# Mutating a nanobody against a bacterial metal-sensing transcriptional repressor

The target was a bacterial metal-sensing transcriptional repressor.

Target sequence: MSHANNPDILKRLKRAQGHLASVIRMVEEGRDGLDIAQQMQAVVRALENGKKTMILHHIDHHLTEMTGPLPPEMEEELAKFREIAKYL

Starting nanobody (both chains numbered sequentially): QVQLVETGGGLVQAGGSLRLSCAASGNISSKYDMGWYRQAPGKQRELVAAITSGGLPNYADSVQGRFTISRDNAKNAVYLQMNSLTPEDTAVYFCNAMNMDVPITDPDYDYWGQGTQVTVSS

Predicted complex (target, then binder):
């Protein structure tokens, strides 16, 4: 599937995977709970941003394959949609 | 804009050690997770090691225990200490800065260095 092979999304996911592995080690070592929670939150944010990007790329890619270039007014509305999606 | 410059590559015999350095311009200390990637001829670039802005490292399985990533935020630099090298570690090594708090479409999402060659002879 094309977006599963997107090199930028894969880079993000692999960086988050490594970060999560380090958080697991912090738990195993009995590190401070606040420090662990902060690192877990950073991993969650990284995954949320990756997920949003993947979904938007999937929509854009599929739309472009079906229609080709969009009219300017439709492109403007899609750009607004992308901007509001940053707040999900 | 961030610029990354790698140094420390070269030719080394198997079992030897090298230390790579990545000097950054710009403001990376609190915003960017840093990483080292490598690319052997005819292969895709792969993540070797990464370290968060707060200094928490992680490694690919193939280098775990042999390589150590570190960062010095005061010097705006990242290092990769490579021990027990084998010919399979031969590659161009690239420094990367990635902002994990922005979408992939952000122009400040990541930056790359030019790479430094590491060659391990048997």
């Amino acid at each position: 599937m094309s977006h599963a092979n997107n090199p930028d999304i894969l880079k993000r996911l692999k960086r988050a995977q490594g970060h999560l592995a380090s958080v697991i080690r912090m738990v195993e070592e009995g590190r401070d709970g606040l420090d662990i929670a902060q690192q877990m939150q950073a991993v969650v944010r990284a995954l949320e941003n990756g997920k949003k990007t993947m979904i938007l790329h999937h929509i854009d890619h599929h739309l472009t394959e079906m229609t080709g270039p969009l009219p300017p007014e439709m492109e403007e509305e899609l750009a607004k949609f992308r901007e509001i999606a940053k707040y999900l | 804009q961030v610029q990354l410059v790698e140094t420390g590559g070269g030719l080394v015999q198997a079992g030897g050690s090298l230390r790579l350095s990545c000097a950054a311009s710009g403001n990376i200390s609190s915003k960017y997770d840093m990483g080292w990637y490598r690319q052997a001829p005819g292969k895709q670039r792969e993540l070797v090691a990464a370290i968060t802005s707060g200094g928490l490292p992680n490694y690919a399985d193939s280098v775990q225990g042999r390589f150590t990533i570190s960062r010095d935020n005061a010097k705006n630099a990242v290092y990769l200490q490579m021990n027990s090298l084998t010919p399979e570690d031969t590659a161009v090594y690239f420094c990367n800065a990635m902002n994990m708090d922005v979408p992939i479409t952000d122009p400040d999402y990541d930056y790359w260095g030019q790479g430094t060659q590491v060659t391990v002879s048997s």

All structures and binding outcomes here were computed, and none was backed by an experiment.

## CDR contacts along the target helices

The first mutant combined G35T, L56I, N99L and P103V, and was predicted to bind more weakly than the starting design, which served as the template. T35 in CDR1 gained a hydrogen bond to target R15, and V103 in CDR3 settled against target K52, T53 and K86. However, binder D33 and L47 lost their hold on R15, and I56 in CDR2 traded target S22 and M26 for H19. The losses may have outweighed the gains.

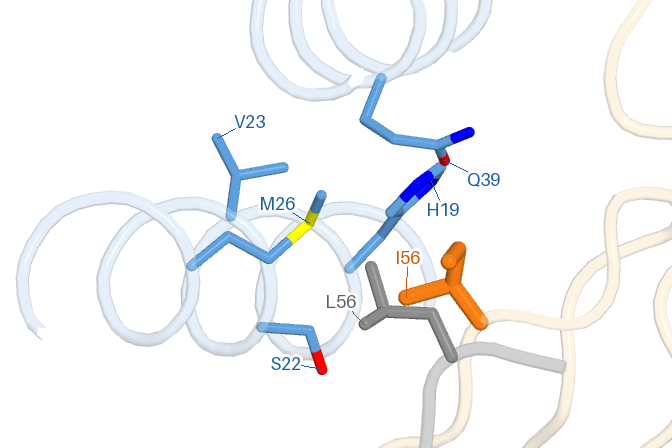
L56I beside target H19, S22, M26 and Q39, with the old side chain gray, the new one orange and target residues blue. The close-ups each come from a single predicted structure, whose polar contacts are dashed; the discussion ignores those that don't recur across predictions.

With N58F, M98D, D101G and I104P together, predicted binding came out far weaker than the template's, and the complex could not be modelled reliably. In CDR3, M98 had lain against target K11 and R15, and I104 against target D8, I9 and T53. Losing those hydrophobic side chains could have hurt, but no single mutation could be blamed.

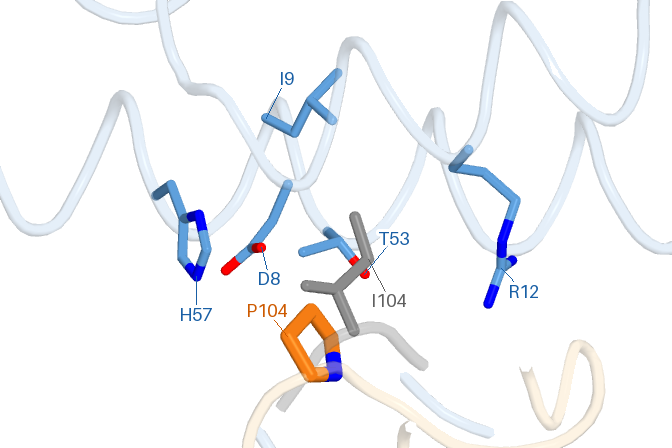
I104P laid onto the template's pose, near target D8, I9 and T53.

With N58P and D101F in place, the nanobody was also expected to bind much worse. N58 in CDR2 had rested on target G18, while D101 had hydrogen-bonded to target N49 through the backbone. Proline may have distorted CDR2, though there was no dependable structure to check.

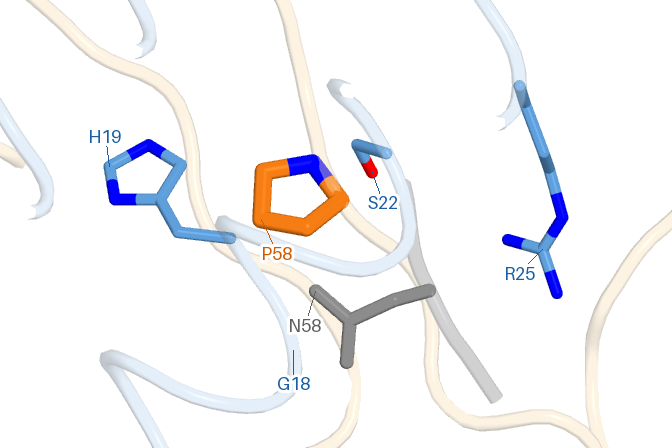
N58P near target G18, H19 and S22.

Predicted affinity declined with N58T alone, which also left the binding mode uncertain. A glycine such as target G18 lets a neighbour come close to the helix backbone, and branched threonine may have fitted there less well than asparagine.

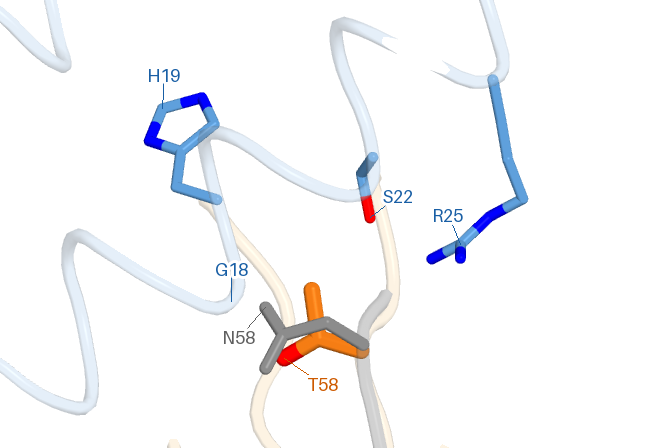
N58T near target G18, H19 and S22.

## Around target R15

The M100Y mutant was expected to bind less tightly than the template. M100 in CDR3 had reached among target R12, R15, A16 and A46. Tyrosine kept A46 and gained A42 and a backbone hydrogen bond to target N49, but let go of R12, R15 and A16. Flexible methionine probably followed this surface better than a rigid ring.

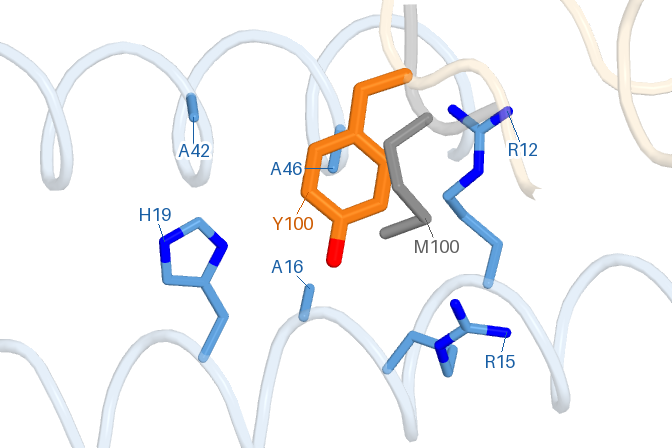
M100Y among target R12, R15, A16, A42 and A46.

The modelled interface was less stable after A50S. The methyl group of this CDR2 alanine had touched target R15. No trustworthy pose emerged for serine, whose hydroxyl may have been poorly accommodated there.

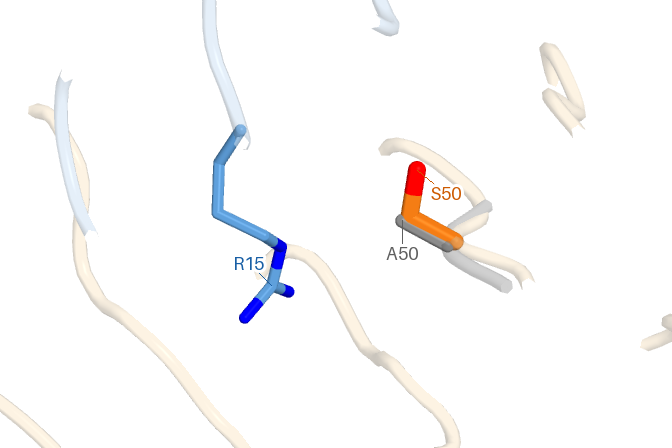
A50S next to target R15.

A50P would weaken binding too, according to a prediction that again failed to place the nanobody clearly. Proline is nonpolar but constrains the backbone and removes its NH. Both results suggested that alanine's small, undemanding side chain suited the spot beside target R15.

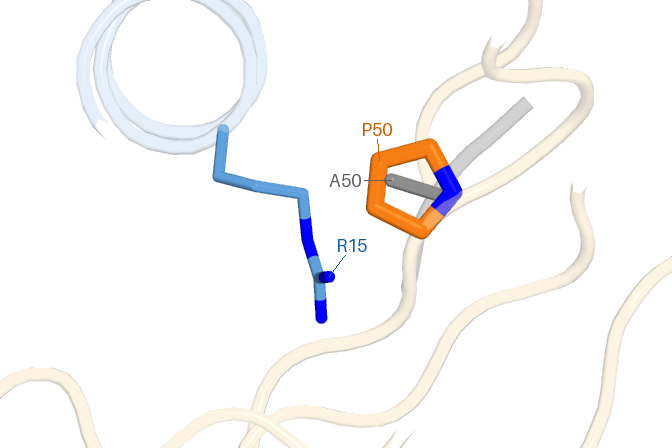
A50P next to target R15.

## CDR2 and the base of CDR3

With L56M and D101S, computed binding came out weaker than the template's. Binder L56 had covered target S22, M26 and Q39, and D101 had made its backbone bond to target N49. Methionine might fill that patch less snugly, but without a settled pose this remained a guess.

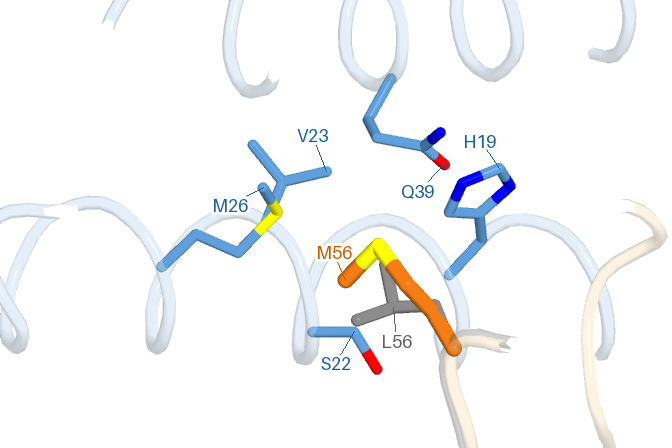
L56M near target S22, M26 and Q39.

Carrying L56F, N58H, N96E and P103Y, the nanobody was predicted to bind worse. F56 added target H19 to leucine's contacts, H58 bonded to the backbone of target R15, and E96 formed salt bridges with target K11 and R15. Y103 reached target L56, A85 and K86. Meanwhile, binder D33 lost its bond to R15, T52 left H19 and P57 lost its bond to target S22. The new contacts may have come at the price of the existing fit.

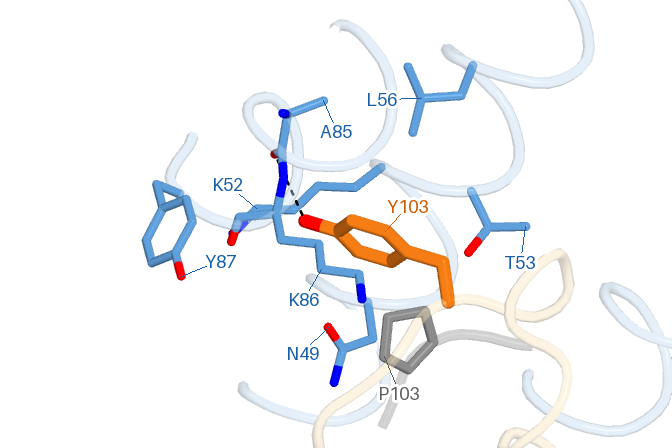
P103Y near target L56, A85 and K86.

Predicted affinity fell sharply with N96Y, and no convincing complex was found. N96, at the base of CDR3, had hydrogen-bonded to target R15. With so many binder residues gathered around that arginine, there was probably little room for a ring.

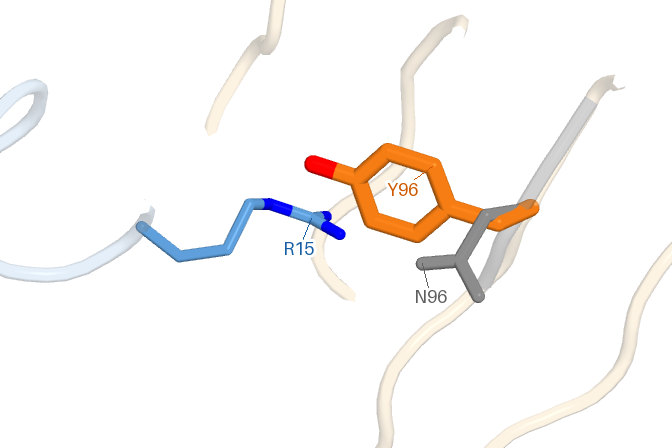
N96Y laid onto the template's pose, beside target R15.

## The CDR3 loop and its neighbours

The I104A, T105I mutant was expected to bind more tightly than the template. A104 gave up target I9 but kept D8 and T53, adding a backbone hydrogen bond to T53. Where T105 had made no consistent contact, isoleucine lay against target L56, H57 and R82. Binder D106 also gained a salt bridge with target K86, although M100 lost contact with target R12. Shrinking one residue may have let its more hydrophobic neighbour reach a new patch. This mutant became the template.

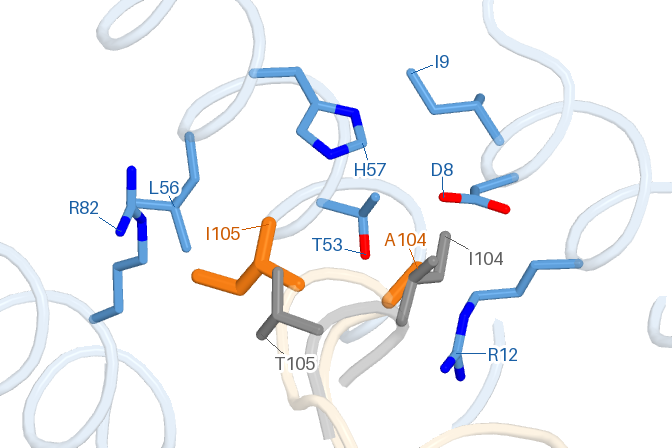
I104A and T105I near target D8, T53, L56, H57 and R82.

The interface after G35P and D101N was predicted to be far less stable, and its geometry stayed unresolved. G35 had only grazed target R15, while D101 in this template had a salt bridge with target R45. Proline could have disturbed the strand at the end of CDR1, and asparagine removed a charge, but the two effects were not separated.

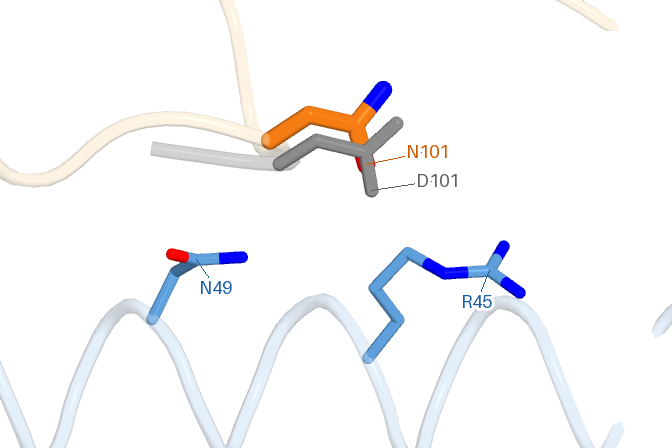
D101N near target R45 and N49.

On the next prediction, Y109T would strengthen binding. Y109 in CDR3 had hydrogen-bonded to target D8 and K11, whereas threonine merely brushed target R12. Yet binder M98, M100 and A104 all gained contact with R12, although M100 lost a backbone bond to it. Removing the ring plausibly let the loop close around this arginine. Y109T was carried into the template.

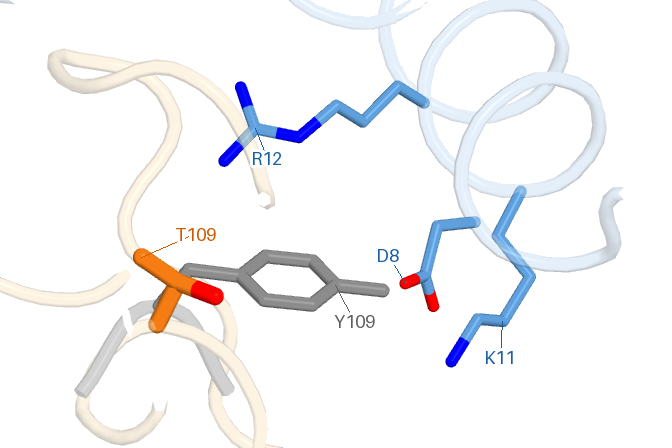
Y109T near target D8, K11 and R12.

## The rim around target H19 and Q39

With D33N and T52L, predicted binding came out far weaker than the template's, with no reliable pose. D33 in CDR1 had made a backbone bond to target R15, and T52 in CDR2 had leaned on target H19. Lost negative charge near a basic helix or crowding at H19 could each have contributed.

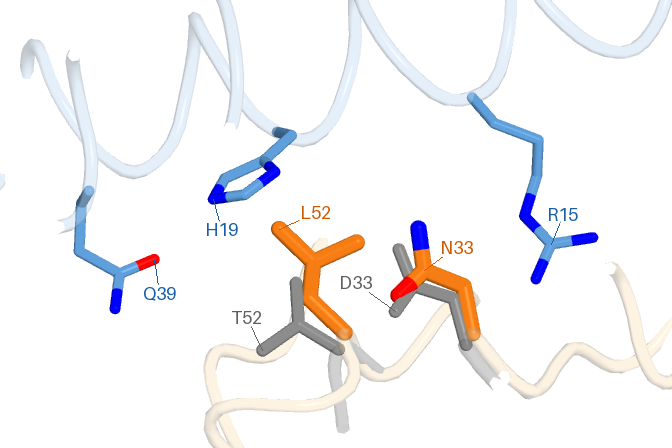
T52L and D33N laid onto the template's pose, near target R15, H19 and Q39.

With N58Y and D101T in place, the nanobody was expected to bind worse. Y58 still touched target G18, and T101 kept the backbone bond to target N49, so the contacts did not explain the decline.

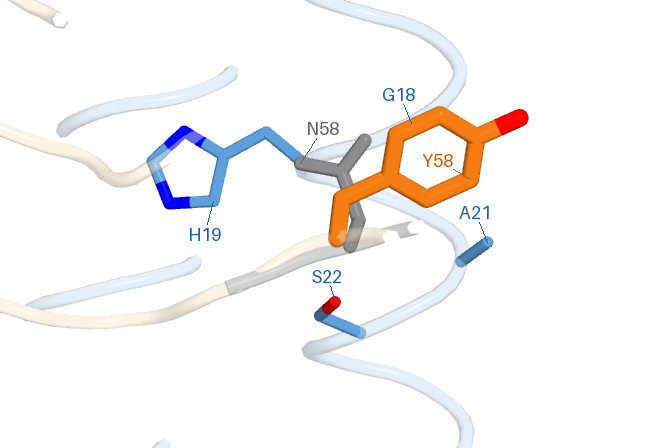
N58Y near target G18, H19 and S22.

Predicted affinity improved with G54L, G55R, M98L and D101N. Neither CDR2 glycine had engaged the target consistently. L54 now lay against target Q39 and made a backbone bond to it, while R55 found no lasting partner. L98 kept target K11 and R15 but left R12, and N101 preserved the backbone bond to target N49. Binder N96 gained a bond to K11 as M34 lost its bond to R15. The added Q39 contact was a plausible contributor, though untested alone. All four mutations entered the template, showing that D101N was tolerable in this setting.

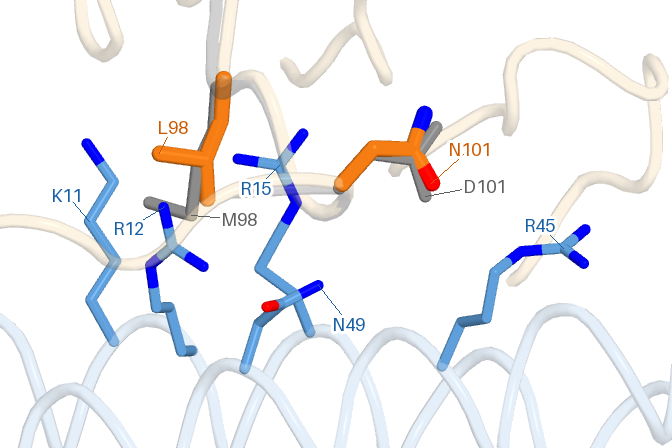
M98L and D101N near target K11, R12, R15, R45 and N49.

## CDR3 between target R12 and R82

The N101G mutant was expected to bind about as well as the template, which stayed unchanged. Glycine kept the backbone bond to target N49 and added one to target R45, while binder P103 came against N49. This position evidently worked mainly through its backbone.

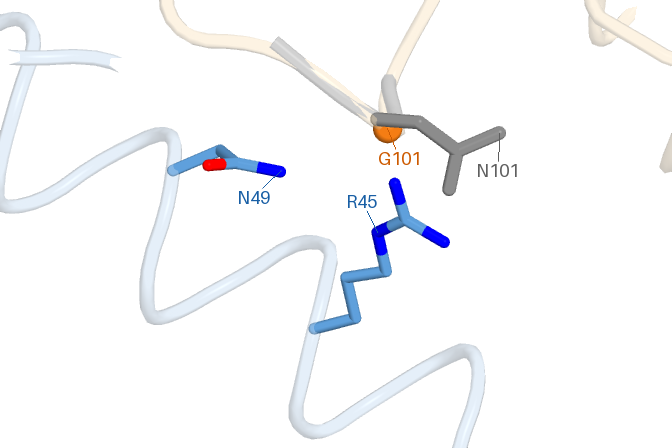
N101G near target R45 and N49.

The modelled interface was much less stable after D33G, N99D, V102P and I105K. G33 and D99 kept their backbone bonds to target R15 and R12, respectively. P102 touched target R12 and N49 but, having no backbone NH, lacked valine's bond to R12. K105 left target L56 and only skimmed target R82 and E83, and binder M100 lost both R12 and R15. Losing the backbone bond and the hydrophobic contacts probably added up.

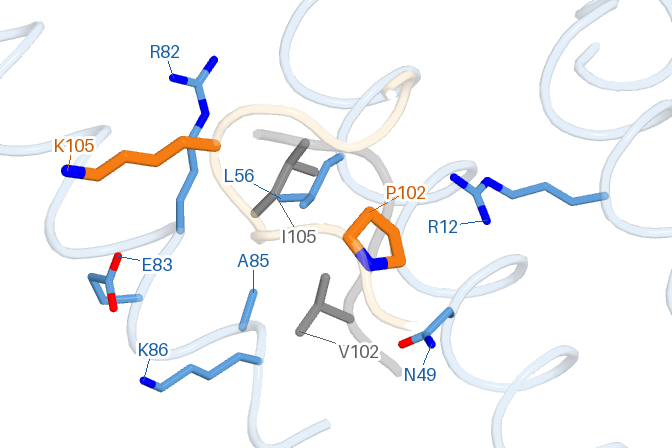
I105K and V102P near target R12, N49, L56, R82 and E83.

L98F, N99T, A104G and I105T would weaken binding greatly, on a prediction that gave no credible pose. L98 had contacted target K11 and R15, N99 had bonded to target R12, and A104 and I105 had covered target D8, R12, T53, L56 and R82. Extra bulk near R15 and less hydrophobic surface farther along the loop were both possible causes.

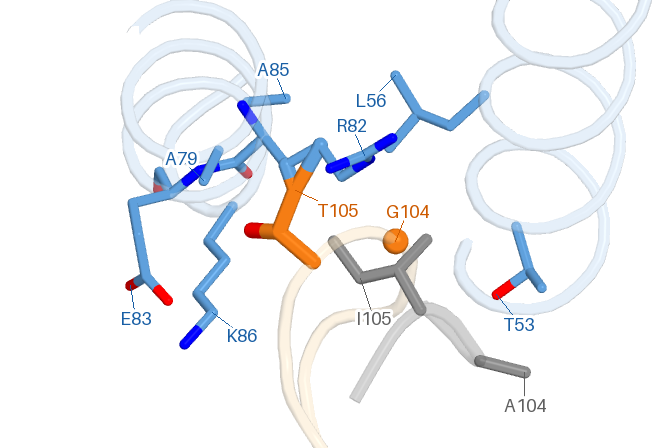
I105T and A104G near target T53, L56 and R82.

## What this target wanted from a binder

The best design carried G54L, G55R, M98L, D101N, I104A, T105I and Y109T. It was predicted to bind far better than the starting nanobody, with moderate confidence in the modelled interface.

Final sequence: QVQLVETGGGLVQAGGSLRLSCAASGNISSKYDMGWYRQAPGKQRELVAAITSLRLPNYADSVQGRFTISRDNAKNAVYLQMNSLTPEDTAVYFCNALNMNVPAIDPDTDYWGQGTQVTVSS

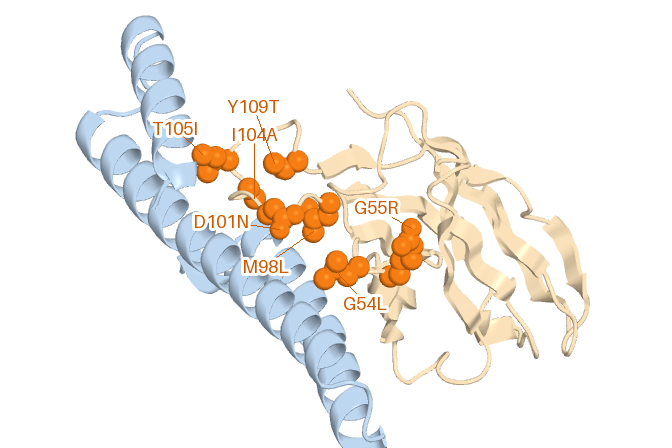
The whole final complex, with the target pale blue, the binder pale orange and side chains that differ from the start as orange spheres.

The predictions favored a close fit around target R15, with hydrogen bonds from binder D33, Y37 and N96 and nonpolar contact from L47, A50, L98 and M100. Alanine at 50, a compact polar residue at 96 and flexible methionine at 100 each beat the replacements tested alone. Binder D110 supplied a salt bridge to nearby target K11.

In CDR3, they favored backbone bonds from 99 and 102 to target R12, from 100 and 101 to N49, and from 104 to T53. The side chain at 101 was dispensable, and threonine beat tyrosine at 109. A small residue at 104 paired well with a hydrophobic one at 105, facing target L56 and R82. In CDR2, the favored design had leucines at 54 and 56 over the target's S22, M26 and Q39 patch, threonine at 52 against H19, and asparagine at 58 against G18.

The predictions argued against rings at 96 and 100, and against new prolines, although most of those were tested alongside other mutations. They also disfavored adding contacts at the expense of the fit around target R12 and R15.